Side-chain replacements in a minibinder against NapD

The target is NapD, a bacterial chaperone for periplasmic nitrate reductase. The site lies mainly on its beta strands, where nonpolar and aromatic side chains sit among polar and charged ones.

The target sequence is: MNISSAIIYIAPERLDEACAALLRMAGVEIHARSAEGKVVVTLEDDDTNSAADKYVALHGVPGVASVAMVYQFSDDESVDTEEVEA

The starting design, a helical minibinder of 94 residues, is: SVRMRFRRAMRMLRELPDQAAPAMAAVLIDLPRDALREFVEAVDRGGDAFVRLMERNFPGEMSDDDRRTIRRVFRRHPRFVRNLRRNIEALINN

A model of the two together, with the target as the first chain:
């Protein structure tokens, strides 16, 4: 079971639309959002998709300008956070 | 609200400290970039500096037990500290 932390940068004028889409994604939890369009999320594996699959899917959400993967945590082994840049 | 995000962050720190960094960073999400940079510096200095900066930016939110928990986790959970720094740095970037 993998859990990833990410910051999503969303165009502010589309923030509500994008967050609604994020709430429909399984294993995606929103921890906070700012009016400037920053969203702190965690991505968790499920039976169908890995956290990595969900990271890729985030880029397809309308209004998302970029996604920064902050770190990855694994139950089975210690995993250093990978830095992911666009 | 800030209060709700802080209570959640403290619950995570007590129960699953190595997974708590996103919840703690979420408390800081609305701070201006200069304040977030101060928080990065505070993380580098340690738990006492972080607690002082939390009290300054969010007065009245921490109990004595909350302060003790933060200091303990900073001392004993290096993965939390590293990941918190990374999360705050990401909040600074556009």
């Amino acid at each position: 079971m993998n859990i990833s932390s990410a910051i999503i940068y969303i165009a502010p004028e589309r923030l509500d639309e994008a967050c609604a889409a994020l709430l429909r994604m399984a294993g995606v939890e929103i921890h906070a959002r700012s009016a400037e369009g920053k969203v702190v999320v965690t991505l968790e594996d499920d039976d169908t998709n890995s956290a990595a699959d969900k990271y890729v899917a985030l880029h397809g959400v309308p209004g998302v300008a970029s996604v920064a993967m902050v770190y990855q945590f694994s139950d089975d082994e210690s995993v250093d956070t990978e830095e992911v840049e666009a | 609200s800030v209060r709700m995000r802080f209570r959640r962050a403290m619950r995570m720190l007590r129960e699953l400290p190595d997974q708590a960094a996103p919840a703690m960073a979420a408390v800081l999400i609305d701070l201006p970039r200069d304040a977030l940079r101060e928080f990065v510096e505070a993380v580098d200095r340690g738990g006492d500096a972080f607690v002082r900066l939390m009290e300054r930016n969010f007065p009245g939110e921490m109990s004595d037990d909350d302060r003790r928990t933060i200091r303990r986790v900073f001392r004993r959970h290096p993965r939390f500290v590293r990941n918190l720094r990374r999360n705050i740095e990401a909040l600074i970037n556009n």

All structures and outcomes here are computed predictions, and none has been tested by experiment.

At the start, binder helix 1 sets Arg5 against target Ala32 and forms a salt bridge from Arg8 to target Glu29. Helix 2 contributes Pro22, Ala26 and Ile29 to the interface, and helix 6 contributes Arg79, Asn83, Asn87, Ala90 and Leu91. Each candidate is made from, and compared with, the best design so far, called the parent sequence. Replacements are always in the binder.

Candidate 1 has valine in place of Ala21 and isoleucine in place of Ala26, and is predicted to strongly destabilize the complex. In the parent's helix 2, Ala21 grazes target Tyr71 and Ala26 rests against target His31. The candidate has no reliable pose. Branched side chains may not fit where these methyl groups sit.

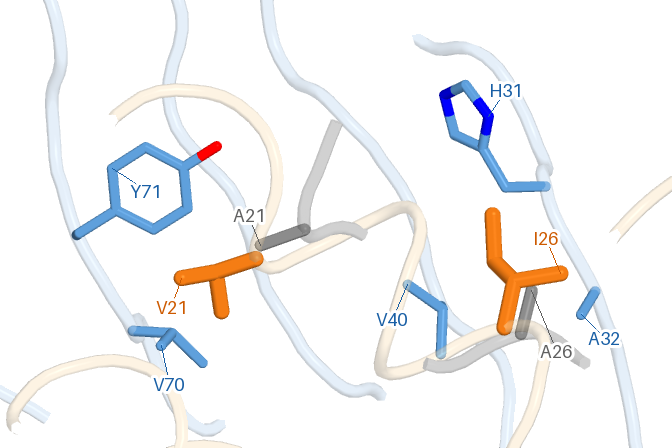
Isoleucine at 26 and valine at 21 are shown with target His31 and Tyr71, with old side chains gray, new ones orange and target residues blue. Only one of the repeated predictions is pictured each time, with dashes for its possible hydrogen bonds; the description keeps to bonds found in a majority of the models.

Candidate 2 puts valine in place of Ile29 and glutamate in place of Leu36. The pair is predicted to destabilize the complex. Ile29 spans target Ala32, Arg33, Ser34, Lys38 and Val40, while valine, a carbon shorter, keeps only Ala32 and Ser34. Glu36 in helix 3 gains a faint contact with target Lys38, apparently too little to compensate.

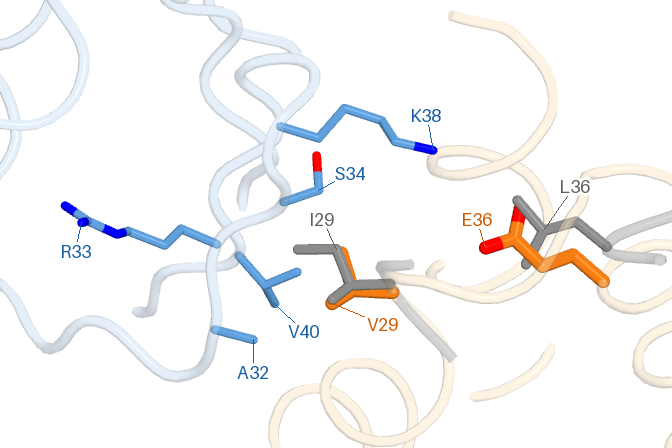
Valine at 29 and glutamate at 36 appear with target Ala32, Ser34, Lys38 and Val40.

Candidate 3, with tyrosine in place of Gln19 and histidine in place of Asn87, is predicted to leave stability about unchanged. Tyr19 lies against target Ile3 and Phe73, which the loop glutamine only brushes. His87 keeps the hydrogen bond to target Ser5 and the packing against target Val70, and adds target Tyr71. The extra contact brings no clear benefit, so the parent sequence stays.

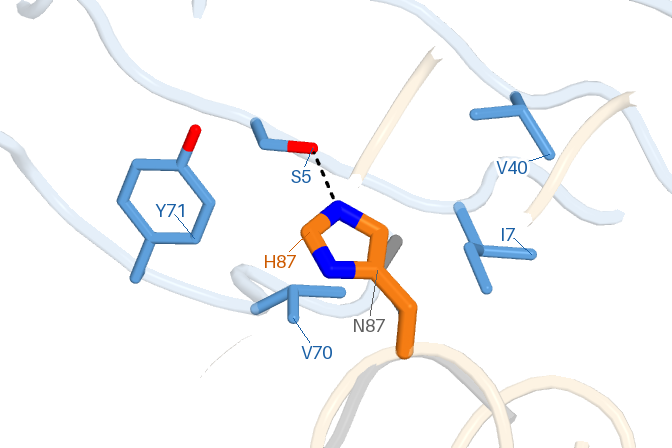
Histidine in place of Asn87 is shown with target Ser5, Val70 and Tyr71.

Candidate 4 carries glutamate in place of Gln19, isoleucine in place of Arg79 and histidine in place of Asn87. It is predicted to stabilize the complex. Glu19 gains a backbone hydrogen bond with target Gln72, and His87 retains target Ser5 and Val70. Ile79 gives up the salt bridge to target Asp80 and only skims target Phe73 and Asp75. No replacement can be credited alone, and all three pass into the new parent sequence.

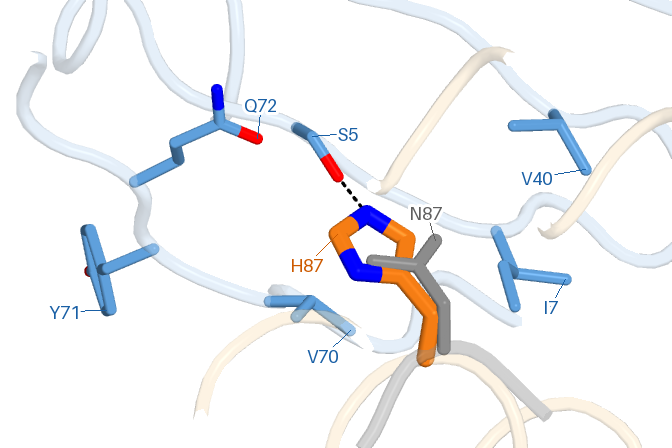
Histidine in place of Asn87 appears with target Ser5, Val70 and Gln72.

In candidate 5, phenylalanine in place of Asp18, valine in place of Ile29 and valine in place of Ile79 are predicted to destabilize the complex. Loop residue 18 trades a backbone hydrogen bond with target Gln72 for packing against target Phe73, and residue 79 falls out of contact. Val29 again reaches only target Ala32 and Ser34, which suggests that isoleucine's extra length matters.

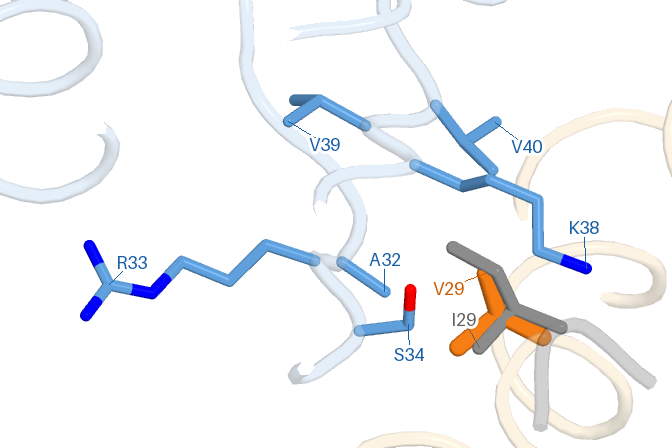
Valine in place of Ile29 is drawn with target Ala32, Ser34, Lys38 and Val40.

Candidate 6 has histidine in place of Ala21, leucine in place of Asp30 and leucine in place of Ala90. It is predicted to destabilize the complex greatly, and cannot be placed with confidence. In the parent, Ala90 lies against target Ile7 and makes a backbone hydrogen bond with target Tyr9, a close approach that leucine may obstruct. Binder Ala21 has no lasting contact there, and loop residue Asp30 only brushes target Ser34 and Ala35.

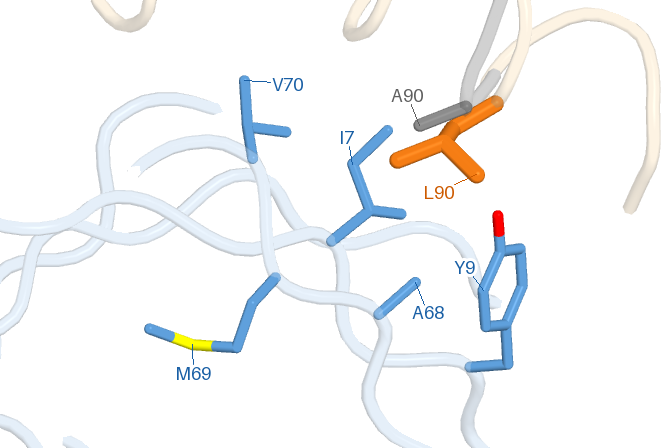
Leucine in place of Ala90 is shown with target Ile7 and Tyr9.

Candidate 7, with valine in place of Ala21 and tyrosine in place of Ala23, is predicted to strongly destabilize the complex. No dependable pose emerges. Of these helix 2 alanines, only Ala23 touches the target in the parent, lightly at His31, so lost contacts do not explain the result. Added bulk may disturb how the helix sits.

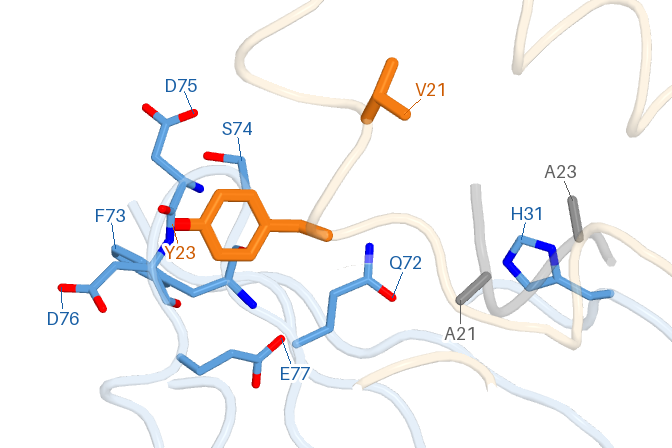
Tyrosine at 23 and valine at 21, laid onto the parent's pose, appear with target His31, Gln72 and Phe73.

Candidate 8 combines asparagine in place of Asp18, methionine in place of Pro22 and methionine in place of Arg86. These are predicted to destabilize the complex. Met22 keeps proline's contacts with target His31 and Thr42, but residues 18 and 22 both lose target Gln72. Met86 in helix 6 firms up a light contact with target Val70. The binder shifts and its Arg8 loses the salt bridge to target Glu29, which plausibly outweighs that local gain.

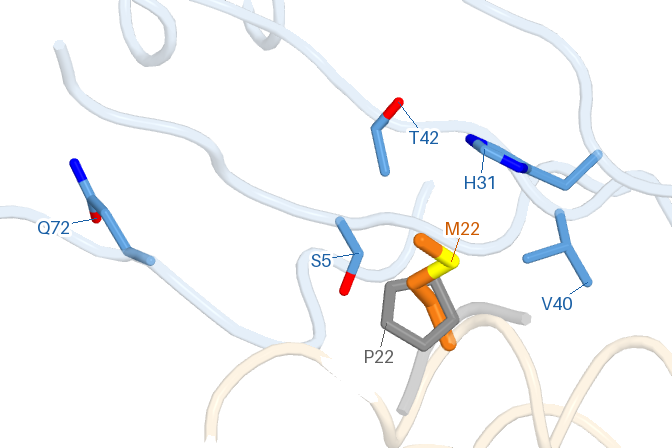
Methionine in place of Pro22 is shown with target His31, Thr42 and Gln72.

With phenylalanine in place of Ala26 and lysine in place of Asn83, candidate 9 is predicted to destabilize the complex severely. Its pose is uncertain. The parent's Asn83 lightly touches target Val70, Tyr71 and Gln72, while Ala26 meets target His31 directly, probably leaving little room for a phenyl ring.

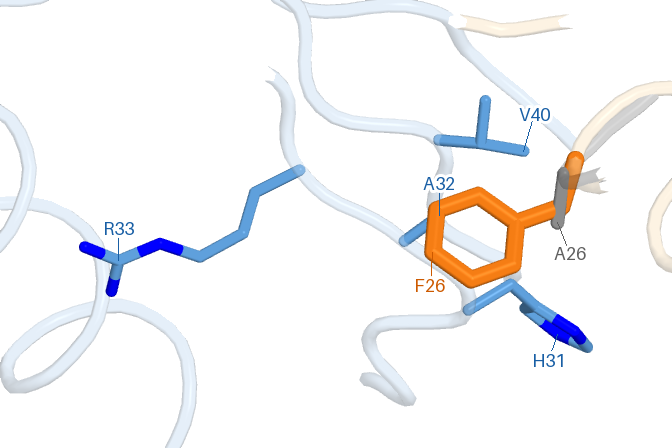
Phenylalanine in place of Ala26, overlaid on the parent's pose, is drawn with target His31 and Ala32.

Candidate 10 has leucine in place of Ile79, glutamate in place of Ala90 and phenylalanine in place of Leu91, and is predicted to strongly destabilize the complex. Leu79 makes no steady contact. Residues 90 and 91 keep their packing against target Ile7, still hydrogen-bond to target Tyr9 and Lys38, and add target Ala68 and Val40, respectively. Binder Ile29, however, loses Val40, so the new ring may be competing with it for that surface.

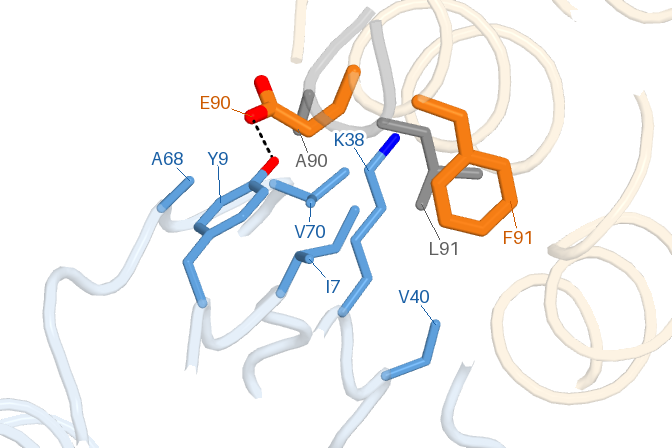
Glutamate at 90 and phenylalanine at 91 appear with target Ile7, Tyr9, Lys38 and Val40.

Candidate 11 puts tyrosine in place of Arg82, methionine in place of Arg86 and leucine in place of Asn93, all in helix 6. The set is predicted to destabilize the complex. Residue 82 stays out of contact, Met86 grazes target Val70 but no longer Tyr71, and Leu93 gains a backbone hydrogen bond with target Tyr9. These small changes do not account for the outcome.

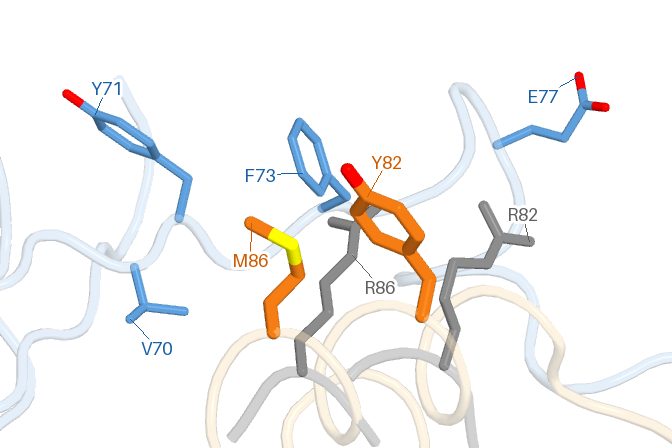
Methionine at 86 and tyrosine at 82 are shown with target Val70, Tyr71 and Phe73.

In candidate 12, lysine in place of Ile79 and tyrosine in place of Leu91 are predicted to destabilize the complex greatly. Lys79 only skims target Asp75. Tyr91 keeps target Ile7 and reaches Val40, but loses the backbone hydrogen bond with target Lys38. Meanwhile binder Ile29 loses Val40 and binder Ala90 loses Ile7. An aromatic ring at 91 again seems to displace its neighbors.

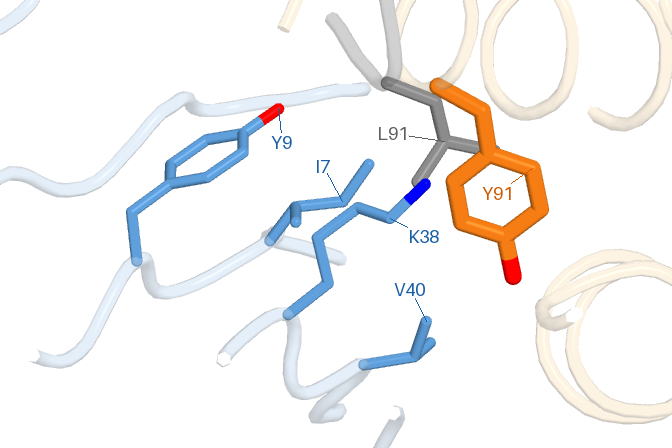
Tyrosine in place of Leu91 is drawn with target Ile7, Lys38 and Val40.

Candidate 13 carries tyrosine in place of Glu19 and glutamate in place of Leu91. It is predicted to strongly destabilize the complex and yields no trustworthy pose. In the parent, Glu19 has a backbone hydrogen bond with target Gln72, and Leu91 covers target Ile7. A carboxylate is costly to remove from water and likely suits that nonpolar spot poorly.

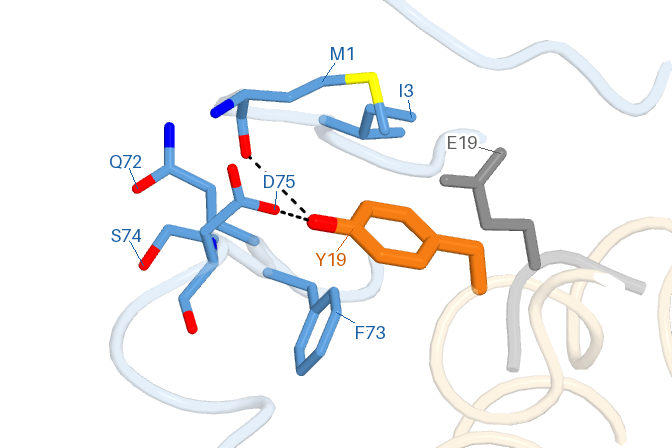
Tyrosine in place of Glu19 appears with target Ile3, Gln72 and Phe73.

Candidate 14 has aspartate in place of Ala23, arginine in place of Ile79 and tryptophan in place of His87. Together they are predicted to destabilize the complex severely, leaving the pose unresolved. The parent's Ala23 and Ile79 make only marginal contacts, whereas His87 hydrogen-bonds to target Ser5 and lies against target Val70. The larger indole may not fit there, though its effect is not isolated.

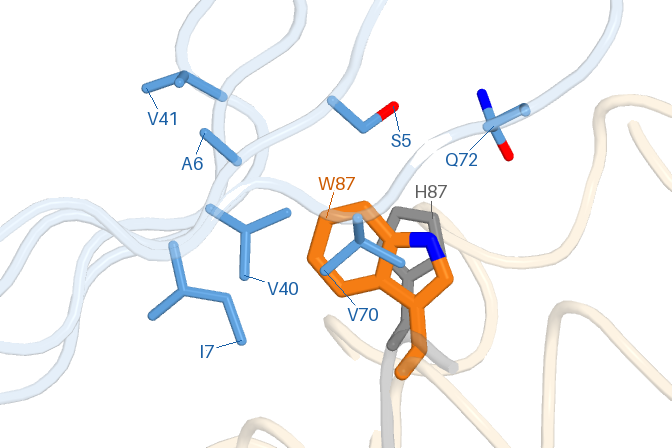
Tryptophan in place of His87 is shown with target Ser5, Ile7 and Val70.

Candidate 15, with serine in place of Leu16, glutamate in place of Asp18 and glycine in place of Asp30, is predicted to destabilize the complex. All three lie in loops. Residue 16 remains out of contact, Glu18 exchanges the backbone bond with target Gln72 for a faint touch on Phe73, and Gly30 loses its light contacts. Binder Ile29 gains target Val39, so the contacts offer no clear explanation.

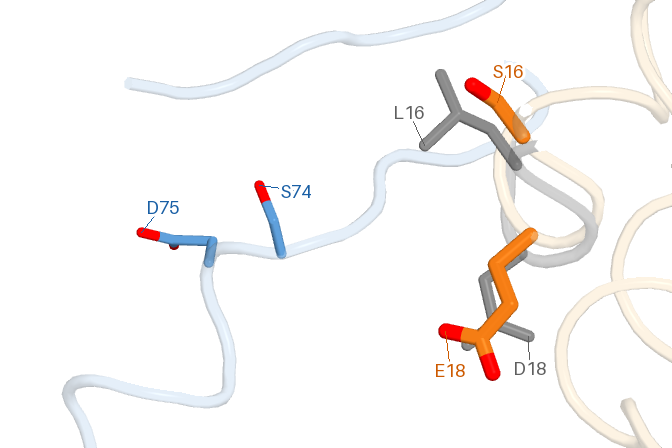
Glutamate at 18 and serine at 16 are drawn with target Ser74 and Asp75.

Candidate 16 combines alanine in place of Asp18, lysine in place of Ala26 and glutamate in place of Arg82, and is predicted to strongly destabilize the complex. It has no reliable placement. The parent's Asp18 bonds to target Gln72, and its Arg82 has no steady contact. Crowding of target His31 by the long, charged Lys26 is a plausible cause.

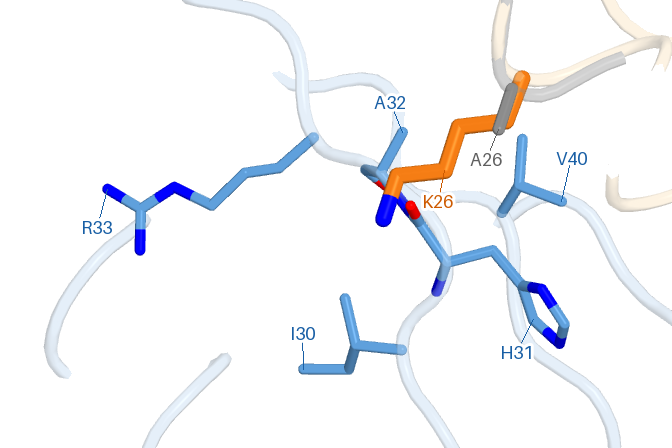
Lysine in place of Ala26, laid onto the parent's pose, appears with target His31, Ala32 and Arg33.

In candidate 17, valine in place of Ala26, histidine in place of Asn83 and tyrosine in place of Ala90 are predicted to destabilize the complex greatly. No convincing pose is found. The alanines that face target His31 and Ile7 both grow, which may hold helices 2 and 6 away from the strands.

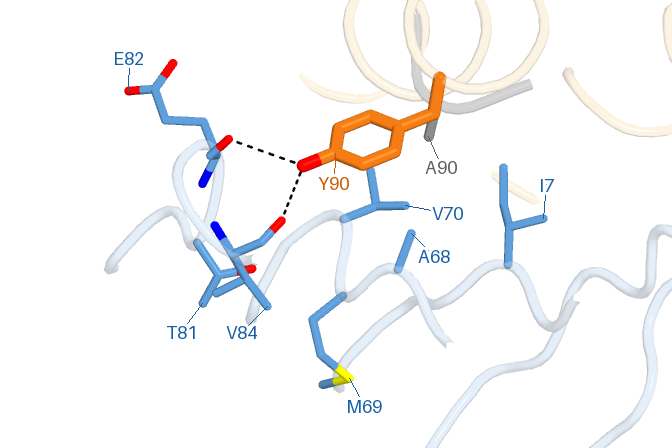
Tyrosine in place of Ala90 is shown with target Ile7, Ala68 and Val70.

Candidate 18 has leucine in place of Ala26, phenylalanine in place of Leu36 and glycine in place of Arg82. It is predicted to destabilize the complex severely, with no settled pose. Of the three parent residues, only Ala26 steadily contacts the target, at His31. Crowding there is a likely cause, although glycine could also weaken helix 6.

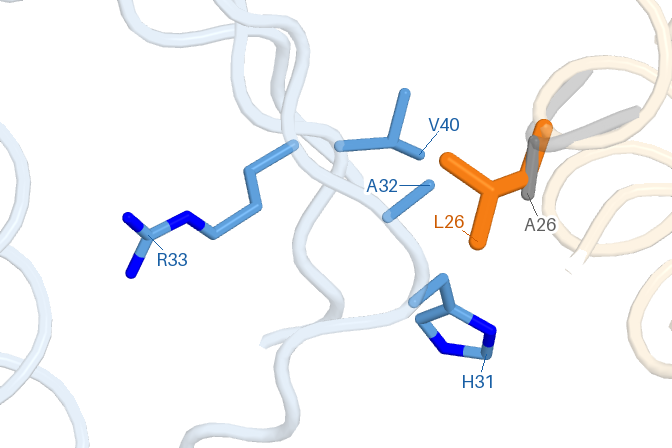
Leucine in place of Ala26, overlaid on the parent's pose, is drawn with target His31 and Val40.

Candidate 19 puts glycine in place of Asp18 and arginine in place of Ile79. The pair is predicted to stabilize the complex. Gly18 loses the backbone bond with target Gln72 and only grazes target Tyr71, but a negative charge close to target Asp75 is gone. Arg79 brushes target Phe73 without regaining its original salt bridge. A less negative surface near this acidic stretch may help, though earlier candidates that remove the same charge alongside other replacements fare worse. Both replacements are kept.

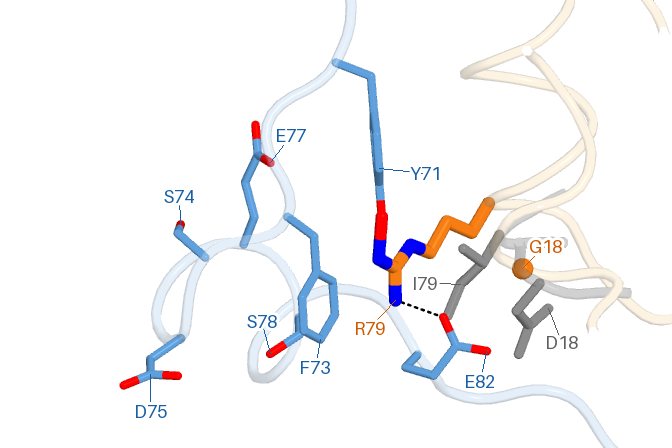
Arginine at 79 and glycine at 18 appear with target Tyr71, Phe73 and Asp75.

Candidate 19 is the best design overall, and is predicted to form a much more stable complex than the starting design. With Arg79 restored, it differs from the start by glycine in place of Asp18, glutamate in place of Gln19 and histidine in place of Asn87.

Its sequence is: SVRMRFRRAMRMLRELPGEAAPAMAAVLIDLPRDALREFVEAVDRGGDAFVRLMERNFPGEMSDDDRRTIRRVFRRHPRFVRNLRRHIEALINN

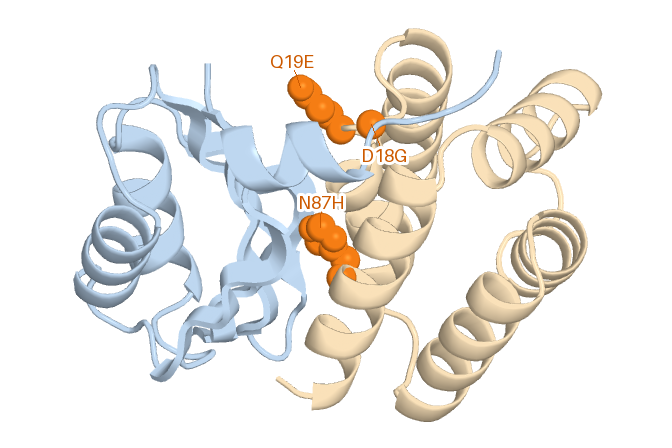
The whole final complex shows the target in pale blue and the binder in pale orange, with side chains that differ from the start as orange spheres.

Against NapD, the predictions favor a binder whose helices lie close to the strands, with small side chains at the tight spots: Ala26 on target His31 and Ala90 on target Ile7. They favor larger aliphatic residues nearby, with Ile29 reaching from target Ala32 to Val40 and Leu91 covering target Ile7. Position 87 suits a moderately sized polar residue, histidine or asparagine, that can hydrogen-bond to target Ser5 while lying against target Val70. The interface is completed by binder Pro22 on target His31 and Thr42, binder Asn83 on target Tyr71, binder Arg5 on target Ala32, and the salt bridge from binder Arg8 to target Glu29. At the edge, the favored combination is Gly18, Glu19 and Arg79.

The predictions disfavor enlarging binder Ala21, Ala23, Ala26 or Ala90, shortening Ile29, and putting an aromatic or acidic residue at 91. Every candidate carries several replacements, so these preferences are inferred from recurring patterns. New contacts also appear to be a poor trade when they cost existing ones, especially the packing of binder Ile29 against target Val40.